The target is a winged helix-turn-helix domain-containing protein from unclassified Candidatus Micrarchaeota.

Target sequence: MVSIEQYFGECAGVIWRALNGKAPQSLSQLSRSTKLSPARLNAGLGWLAREGKLQVDGDAPLRYRFSLK

Starting binder sequence: SSFTAEEVREAIEELKEVKENGGPGAWFVYIIVFNFLEDVAEELGDEEALRELKEIEREFNKLFMSDEEDYEKLKRLMERIIKILERVLRQLS

Structure prediction before any mutation:
Amino acid sequence: MVSIEQYFGECAGVIWRALNGKAPQSLSQLSRSTKLSPARLNAGLGWLAREGKLQVDGDAPLRYRFSLK
Amino acid sequence: SSFTAEEVREAIEELKEVKENGGPGAWFVYIIVFNFLEDVAEELGDEEALRELKEIEREFNKLFMSDEEDYEKLKRLMERIIKILERVLRQLS
Repeated sequence: MVSIEQYFGECAGVIWRALNGKAPQSLSQLSRSTKLSPARLNAGLGWLAREGKLQVDGDAPLRYRFSLK
Repeated sequence: SSFTAEEVREAIEELKEVKENGGPGAWFVYIIVFNFLEDVAEELGDEEALRELKEIEREFNKLFMSDEEDYEKLKRLMERIIKILERVLRQLS
């Protein structure tokens, strides 16, 4: 059994590694590279954003690209 | 091909699930599946799908920027995306 904090941190870690040193990625590209379900991808992105580690570019939702600060 | 029929089937199933059941993540799944289909259509050179996706994107942006929660309009956009995914699946099968 994992704690809730461990769960979110693990999702965030997977995403962090997928973004580290890479060009900005769409949600679809992150979903494919991380193999995370949409729910887990959302959880990890929220965690990274709360930690101030996430950069989002794009002027409309379907054009958003994600990178690390 | 960088994309498989299995991946397309999975996208269809995910979008159908949120269309039917709703939930706080429905917008997130919509964005993921839209991005995916756009990439598949570009790789296939499916210009008809790309034109349809541009129309769908315009409607989505209006809906997303609205102060109103209009889930019926979102479901209609999901239905259009599912139809395109099903057509694309036949191309990959």

Every structure and outcome described here is a computed prediction, not a laboratory measurement.

The first trial combines Ser2→Asn and Phe34→Tyr in the binder and is predicted to enhance affinity over the starting design. Asn2 keeps a backbone hydrogen bond with target Arg32, and Tyr34 lies against target Leu62 as phenylalanine did. These unchanged contacts do not explain the gain or show which substitution supplies it. Both are carried forward.

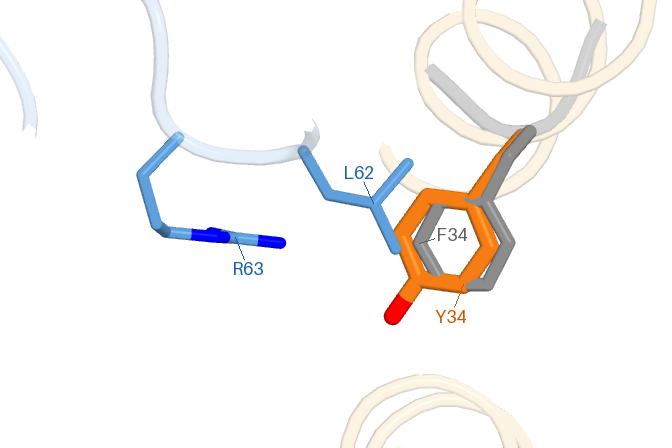
Phe34→Tyr near target Leu62 and Arg63, with the old side chain gray, the new one orange and target residues blue. Only one of the repeated predictions is pictured each time, with dashes for its possible hydrogen bonds; the text counts only contacts that most of the models share.

For the Phe3→Met and Glu14→Tyr variant, modelled binding is worse than for the best design so far. In the binder's opening loop, Phe3 rests on target Arg32, while Glu14 in helix 1 only grazes target Pro38. The variant cannot be placed reliably, so either substitution could be responsible. Neither is kept.

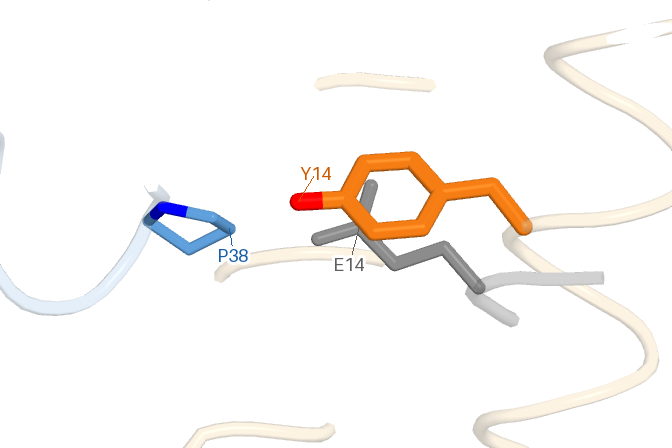
Glu14→Tyr beside target Pro38.

With Glu14→Lys and Ile31→Tyr, the binder's predicted hold loosens sharply, and both are dropped. Ile31, in helix 2, fits against target Leu27 and Leu62. A bulky, hydroxyl-bearing ring may crowd that nonpolar spot, but the binding arrangement is uncertain, and the charge reversal at position 14 could also contribute.

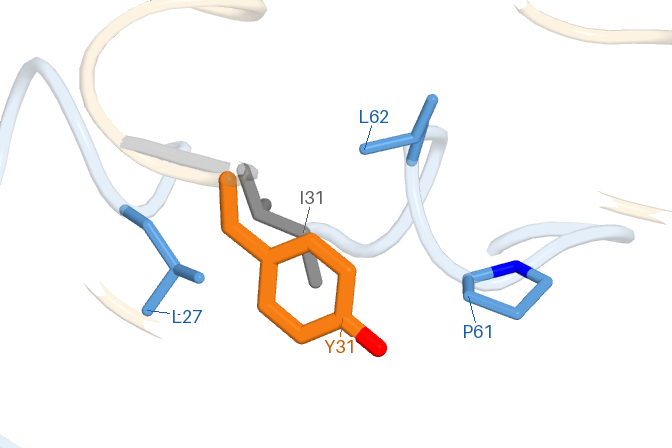
Ile31→Tyr near target Leu27, Pro61 and Leu62.

Carrying Phe3→Asp alone, the binder is impaired in predicted binding, and no dependable pose emerges. A negative charge might seem a natural partner for target Arg32, but arginine also offers a flat face and a hydrocarbon stem, which a ring probably covers better. Phe3 stays.

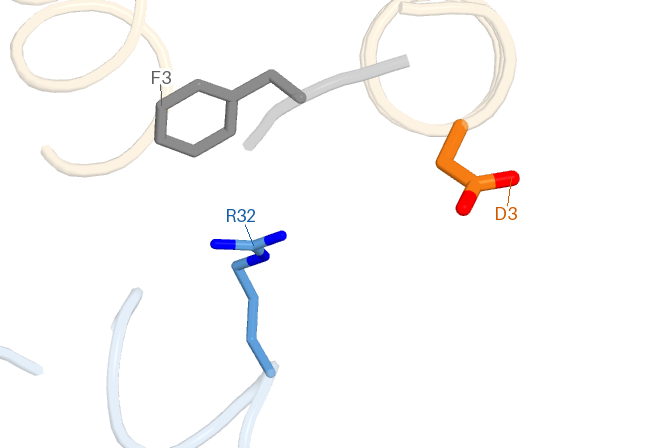
Phe3→Asp near target Arg32, with the variant laid onto the earlier design's pose.

Pairing Phe36→Tyr with Phe60→Leu is predicted to reduce affinity greatly. Before the change, binder Phe36 makes a backbone hydrogen bond with target Ser28, and Phe60 in helix 3 covers target Pro61 and Leu62. Leucine may cover less, or the added hydroxyl may fit poorly, but without a trustworthy pose the cause stays open. Both are discarded.

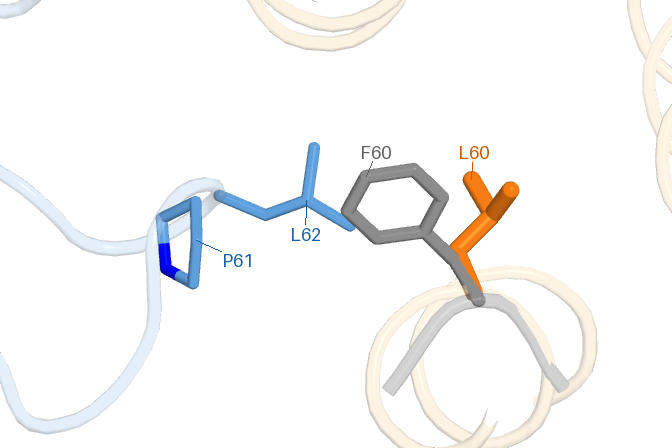
Phe60→Leu beside target Pro61 and Leu62.

For the Asn35→Gln variant, computed binding is better. Asn35, in binder helix 2, hydrogen-bonds to the backbone of target Leu27 and Leu62 and leans on Ser28. Glutamine keeps both bonds and reaches the Ser28 backbone as well. Its extra methylene seems to position the same amide group more favorably, and Gln35 joins the best design so far.

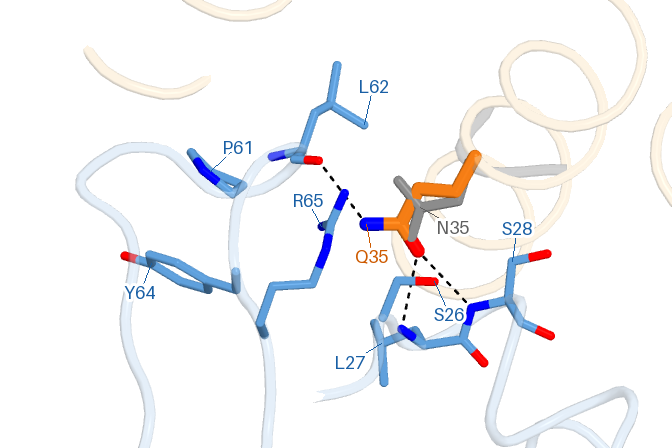
Asn35→Gln among target residues including Leu27, Ser28 and Leu62.

With Glu57→Asn, the modelled hold loosens greatly, and the binder's placement becomes uncertain. Glu57, in helix 3, lies along target Leu62 and forms a salt bridge with Arg63. Asparagine is shorter and neutral, so it likely gives up both reach and charge pairing. Glu57 is retained.

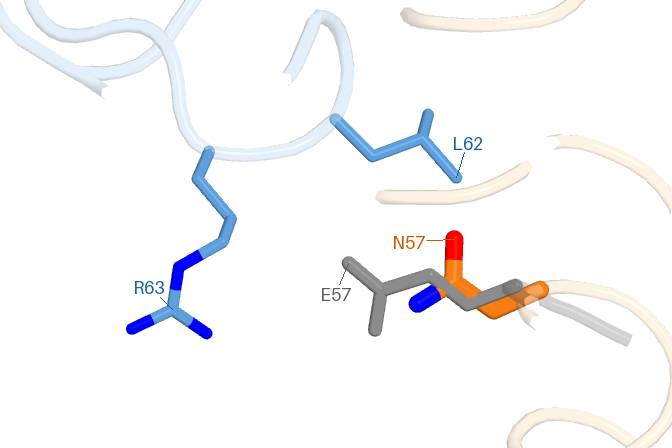
Glu57→Asn near target Leu62 and Arg63.

Carrying Gln35→His, the binder is severely impaired in predicted binding and has no well-defined position on the target. Histidine can form hydrogen bonds, but its rigid ring probably cannot match the way the amide meets the backbone of target Leu27, Ser28 and Leu62. Gln35 stays.

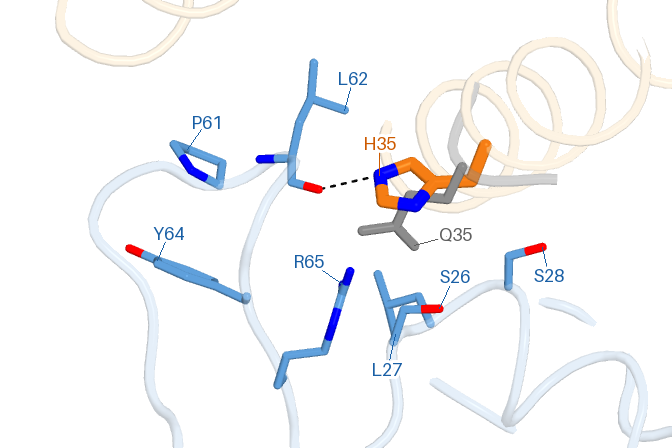
Gln35→His near target Leu27, Ser28 and Leu62.

Phe36→Ala, compared with the best design so far, is predicted to reduce affinity. The backbone hydrogen bond with target Ser28 fades to a slight touch, and binder Lys54 ends up near the similarly charged target Arg63. Alanine has the same backbone atoms, so the ring may matter by seating helix 2 where that bond can form. Phe36 is kept.

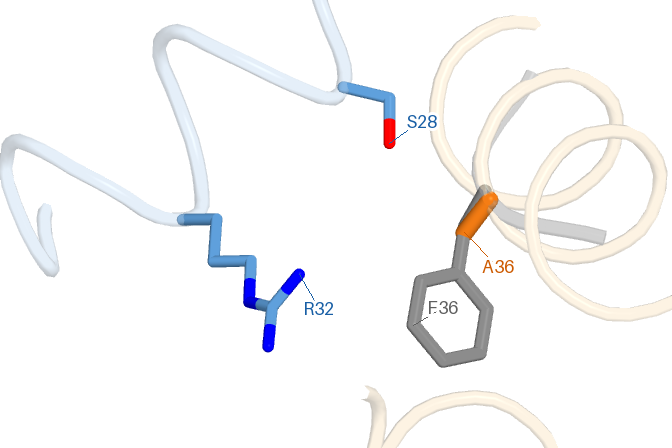
Phe36→Ala near target Ser28 and Arg32.

For the Gly25→Met and Met78→Ala variant, modelled binding is much better. Gly25, in the loop before binder helix 2, has no lasting contact, whereas methionine spreads over target Pro38, Ala39 and Asn42. Position 78, in helix 4, is away from the interface before and after. The newly covered surface is a plausible source of the gain, though neither substitution is tested alone. Both go forward.

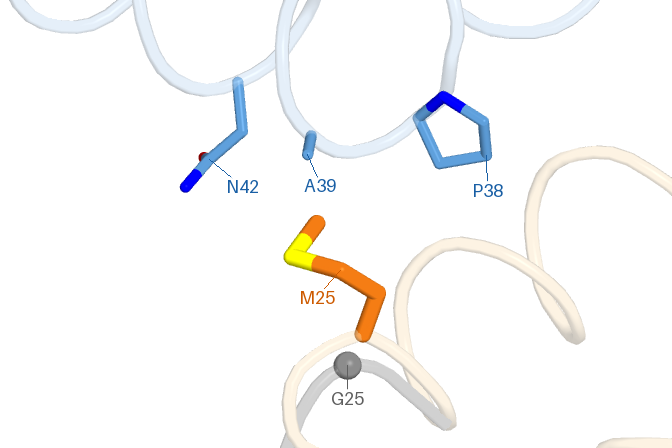
Gly25→Met beside target Pro38, Ala39 and Asn42.

With Ala11→Tyr, the predicted hold is essentially unchanged. Ala11 in binder helix 1 makes no persistent contact, and the larger ring only brushes target Ser31 and Arg32, apparently too lightly to matter. The substitution is not adopted.

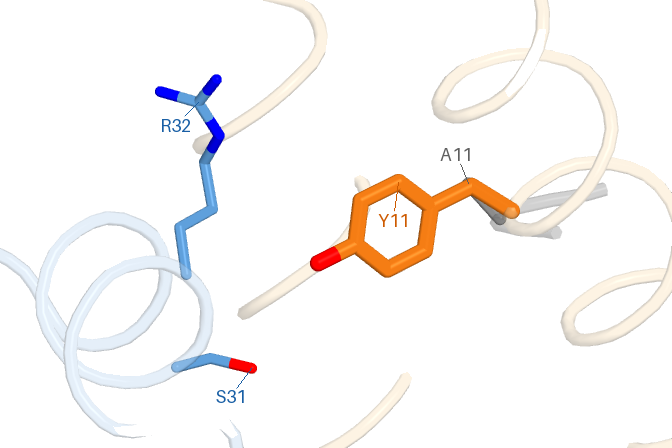
Ala11→Tyr near target Ser31 and Arg32.

Carrying Phe28→Met, the binder is improved in predicted binding. Both side chains, in helix 2, nestle against target Leu27, Pro38, Leu41 and Asn42. Nearby, binder Ile32 gains packing and a backbone hydrogen bond with target Ser28, while binder Met25 loses touch with Asn42. Flexible methionine may let the helix settle more snugly than a rigid ring does. Met28 enters the best design so far.

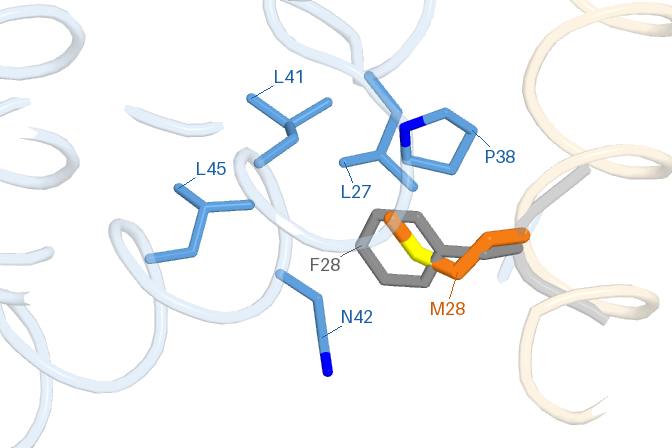
Phe28→Met among target Leu27, Pro38, Leu41, Asn42 and Leu45.

Glu14→Leu is predicted to leave affinity about the same. Neither side chain at this binder position holds a contact with the target, and binder Ile32 stops packing against target Ser28 at no evident cost. A hydrophobic group seems to offer little where it has no partner, and Glu14 remains.

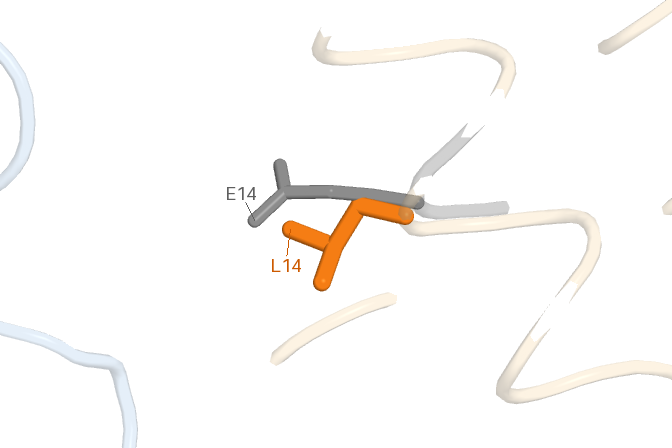
Glu14→Leu, with no target residue close enough to be drawn.

For the Ile31→Thr and Glu57→Asp variant, computed binding is worse. Binder Thr31 still meets target Leu27 and Leu62, and Asp57 keeps both the Leu62 contact and the Arg63 salt bridge. However, binder Glu38 loses its own bridge to Arg63. That loss or threonine's smaller nonpolar surface could explain the decline, but the substitutions cannot be judged separately. Neither is kept.

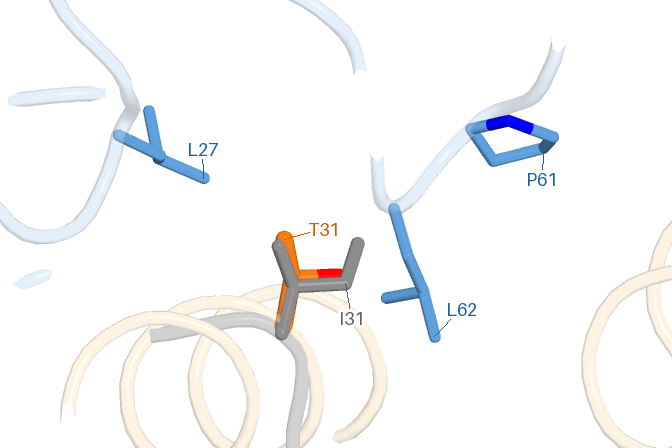
Ile31→Thr near target Leu27, Pro61 and Leu62.

With Gln35→Met, the modelled hold loosens drastically, leaving no credible arrangement of the complex. Methionine resembles glutamine in length and flexibility but lacks the amide that bonds to the backbone of target Leu27, Ser28 and Leu62. Together with the histidine result, this suggests that the site needs an amide's particular bonding geometry. Gln35 stays.

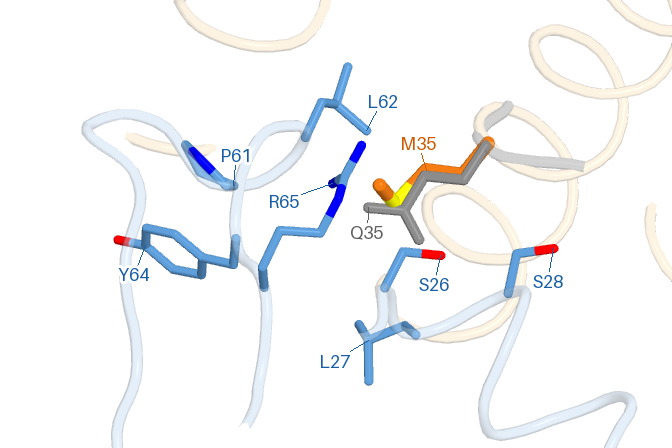
Gln35→Met near target Leu27, Ser28 and Leu62.

Carrying Met28→Phe and Val29→Thr, the binder is impaired in predicted binding. The restored ring meets target Leu27, Pro38 and Asn42 but misses Leu41, and Thr29 only skims the Pro38 that valine rested on. Binder Met25 regains target Asn42, while binder Ile32 no longer packs against target Ser28. The decline agrees with the earlier preference for Met28, although the more polar threonine may contribute. Both are rejected.

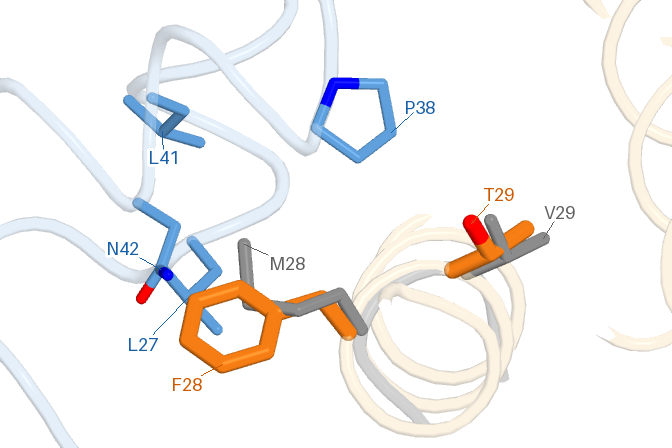
Met28→Phe and Val29→Thr near target Leu27, Pro38, Leu41 and Asn42.

The best design overall carries Ser2→Asn, Gly25→Met, Phe28→Met, Phe34→Tyr, Asn35→Gln and Met78→Ala. It is predicted to bind much more strongly than the starting design, through a confidently modelled interface.

Final binder sequence: SNFTAEEVREAIEELKEVKENGGPMAWMVYIIVYQFLEDVAEELGDEEALRELKEIEREFNKLFMSDEEDYEKLKRLAERIIKILERVLRQLS

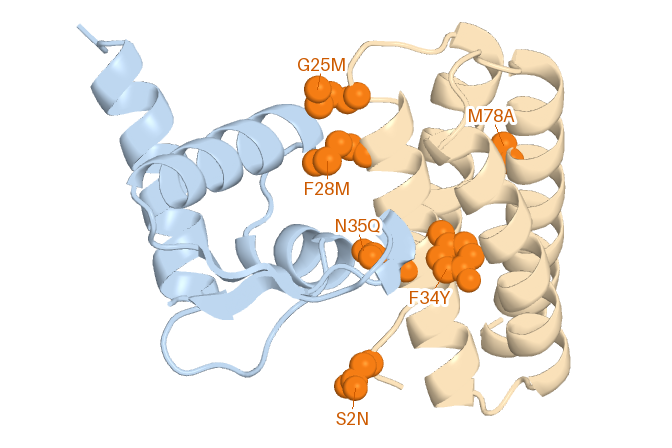
The whole final complex, with the target pale blue, the binder pale orange and the side chains that differ from the start as orange spheres.

The predictions favor a binder that surrounds a precise polar contact with nonpolar packing. That contact is an amide at binder position 35, preferably glutamine, bonded to the backbone of target Leu27, Ser28 and Leu62. Target Pro38 and its neighbors suit flexible methionine at binder position 28 and probably at 25, with Val29 alongside. Binder Ile31 and Ile32 cover target Leu27, while Tyr34, Phe60 and Phe64 shield target Leu62 or Pro61, though none of these is tested alone.

Target Arg63 appears to want acidic partners, supplied by binder Glu57 and Glu38. Target Arg32 pairs with binder Glu7, but also takes aromatic cover from binder Phe3 and Phe36. The predictions argue against histidine or methionine at binder position 35, asparagine at 57, aspartate at 3 and alanine at 36. Tyrosine at 11 and leucine at 14, which make little or no contact with the target, bring no expected benefit.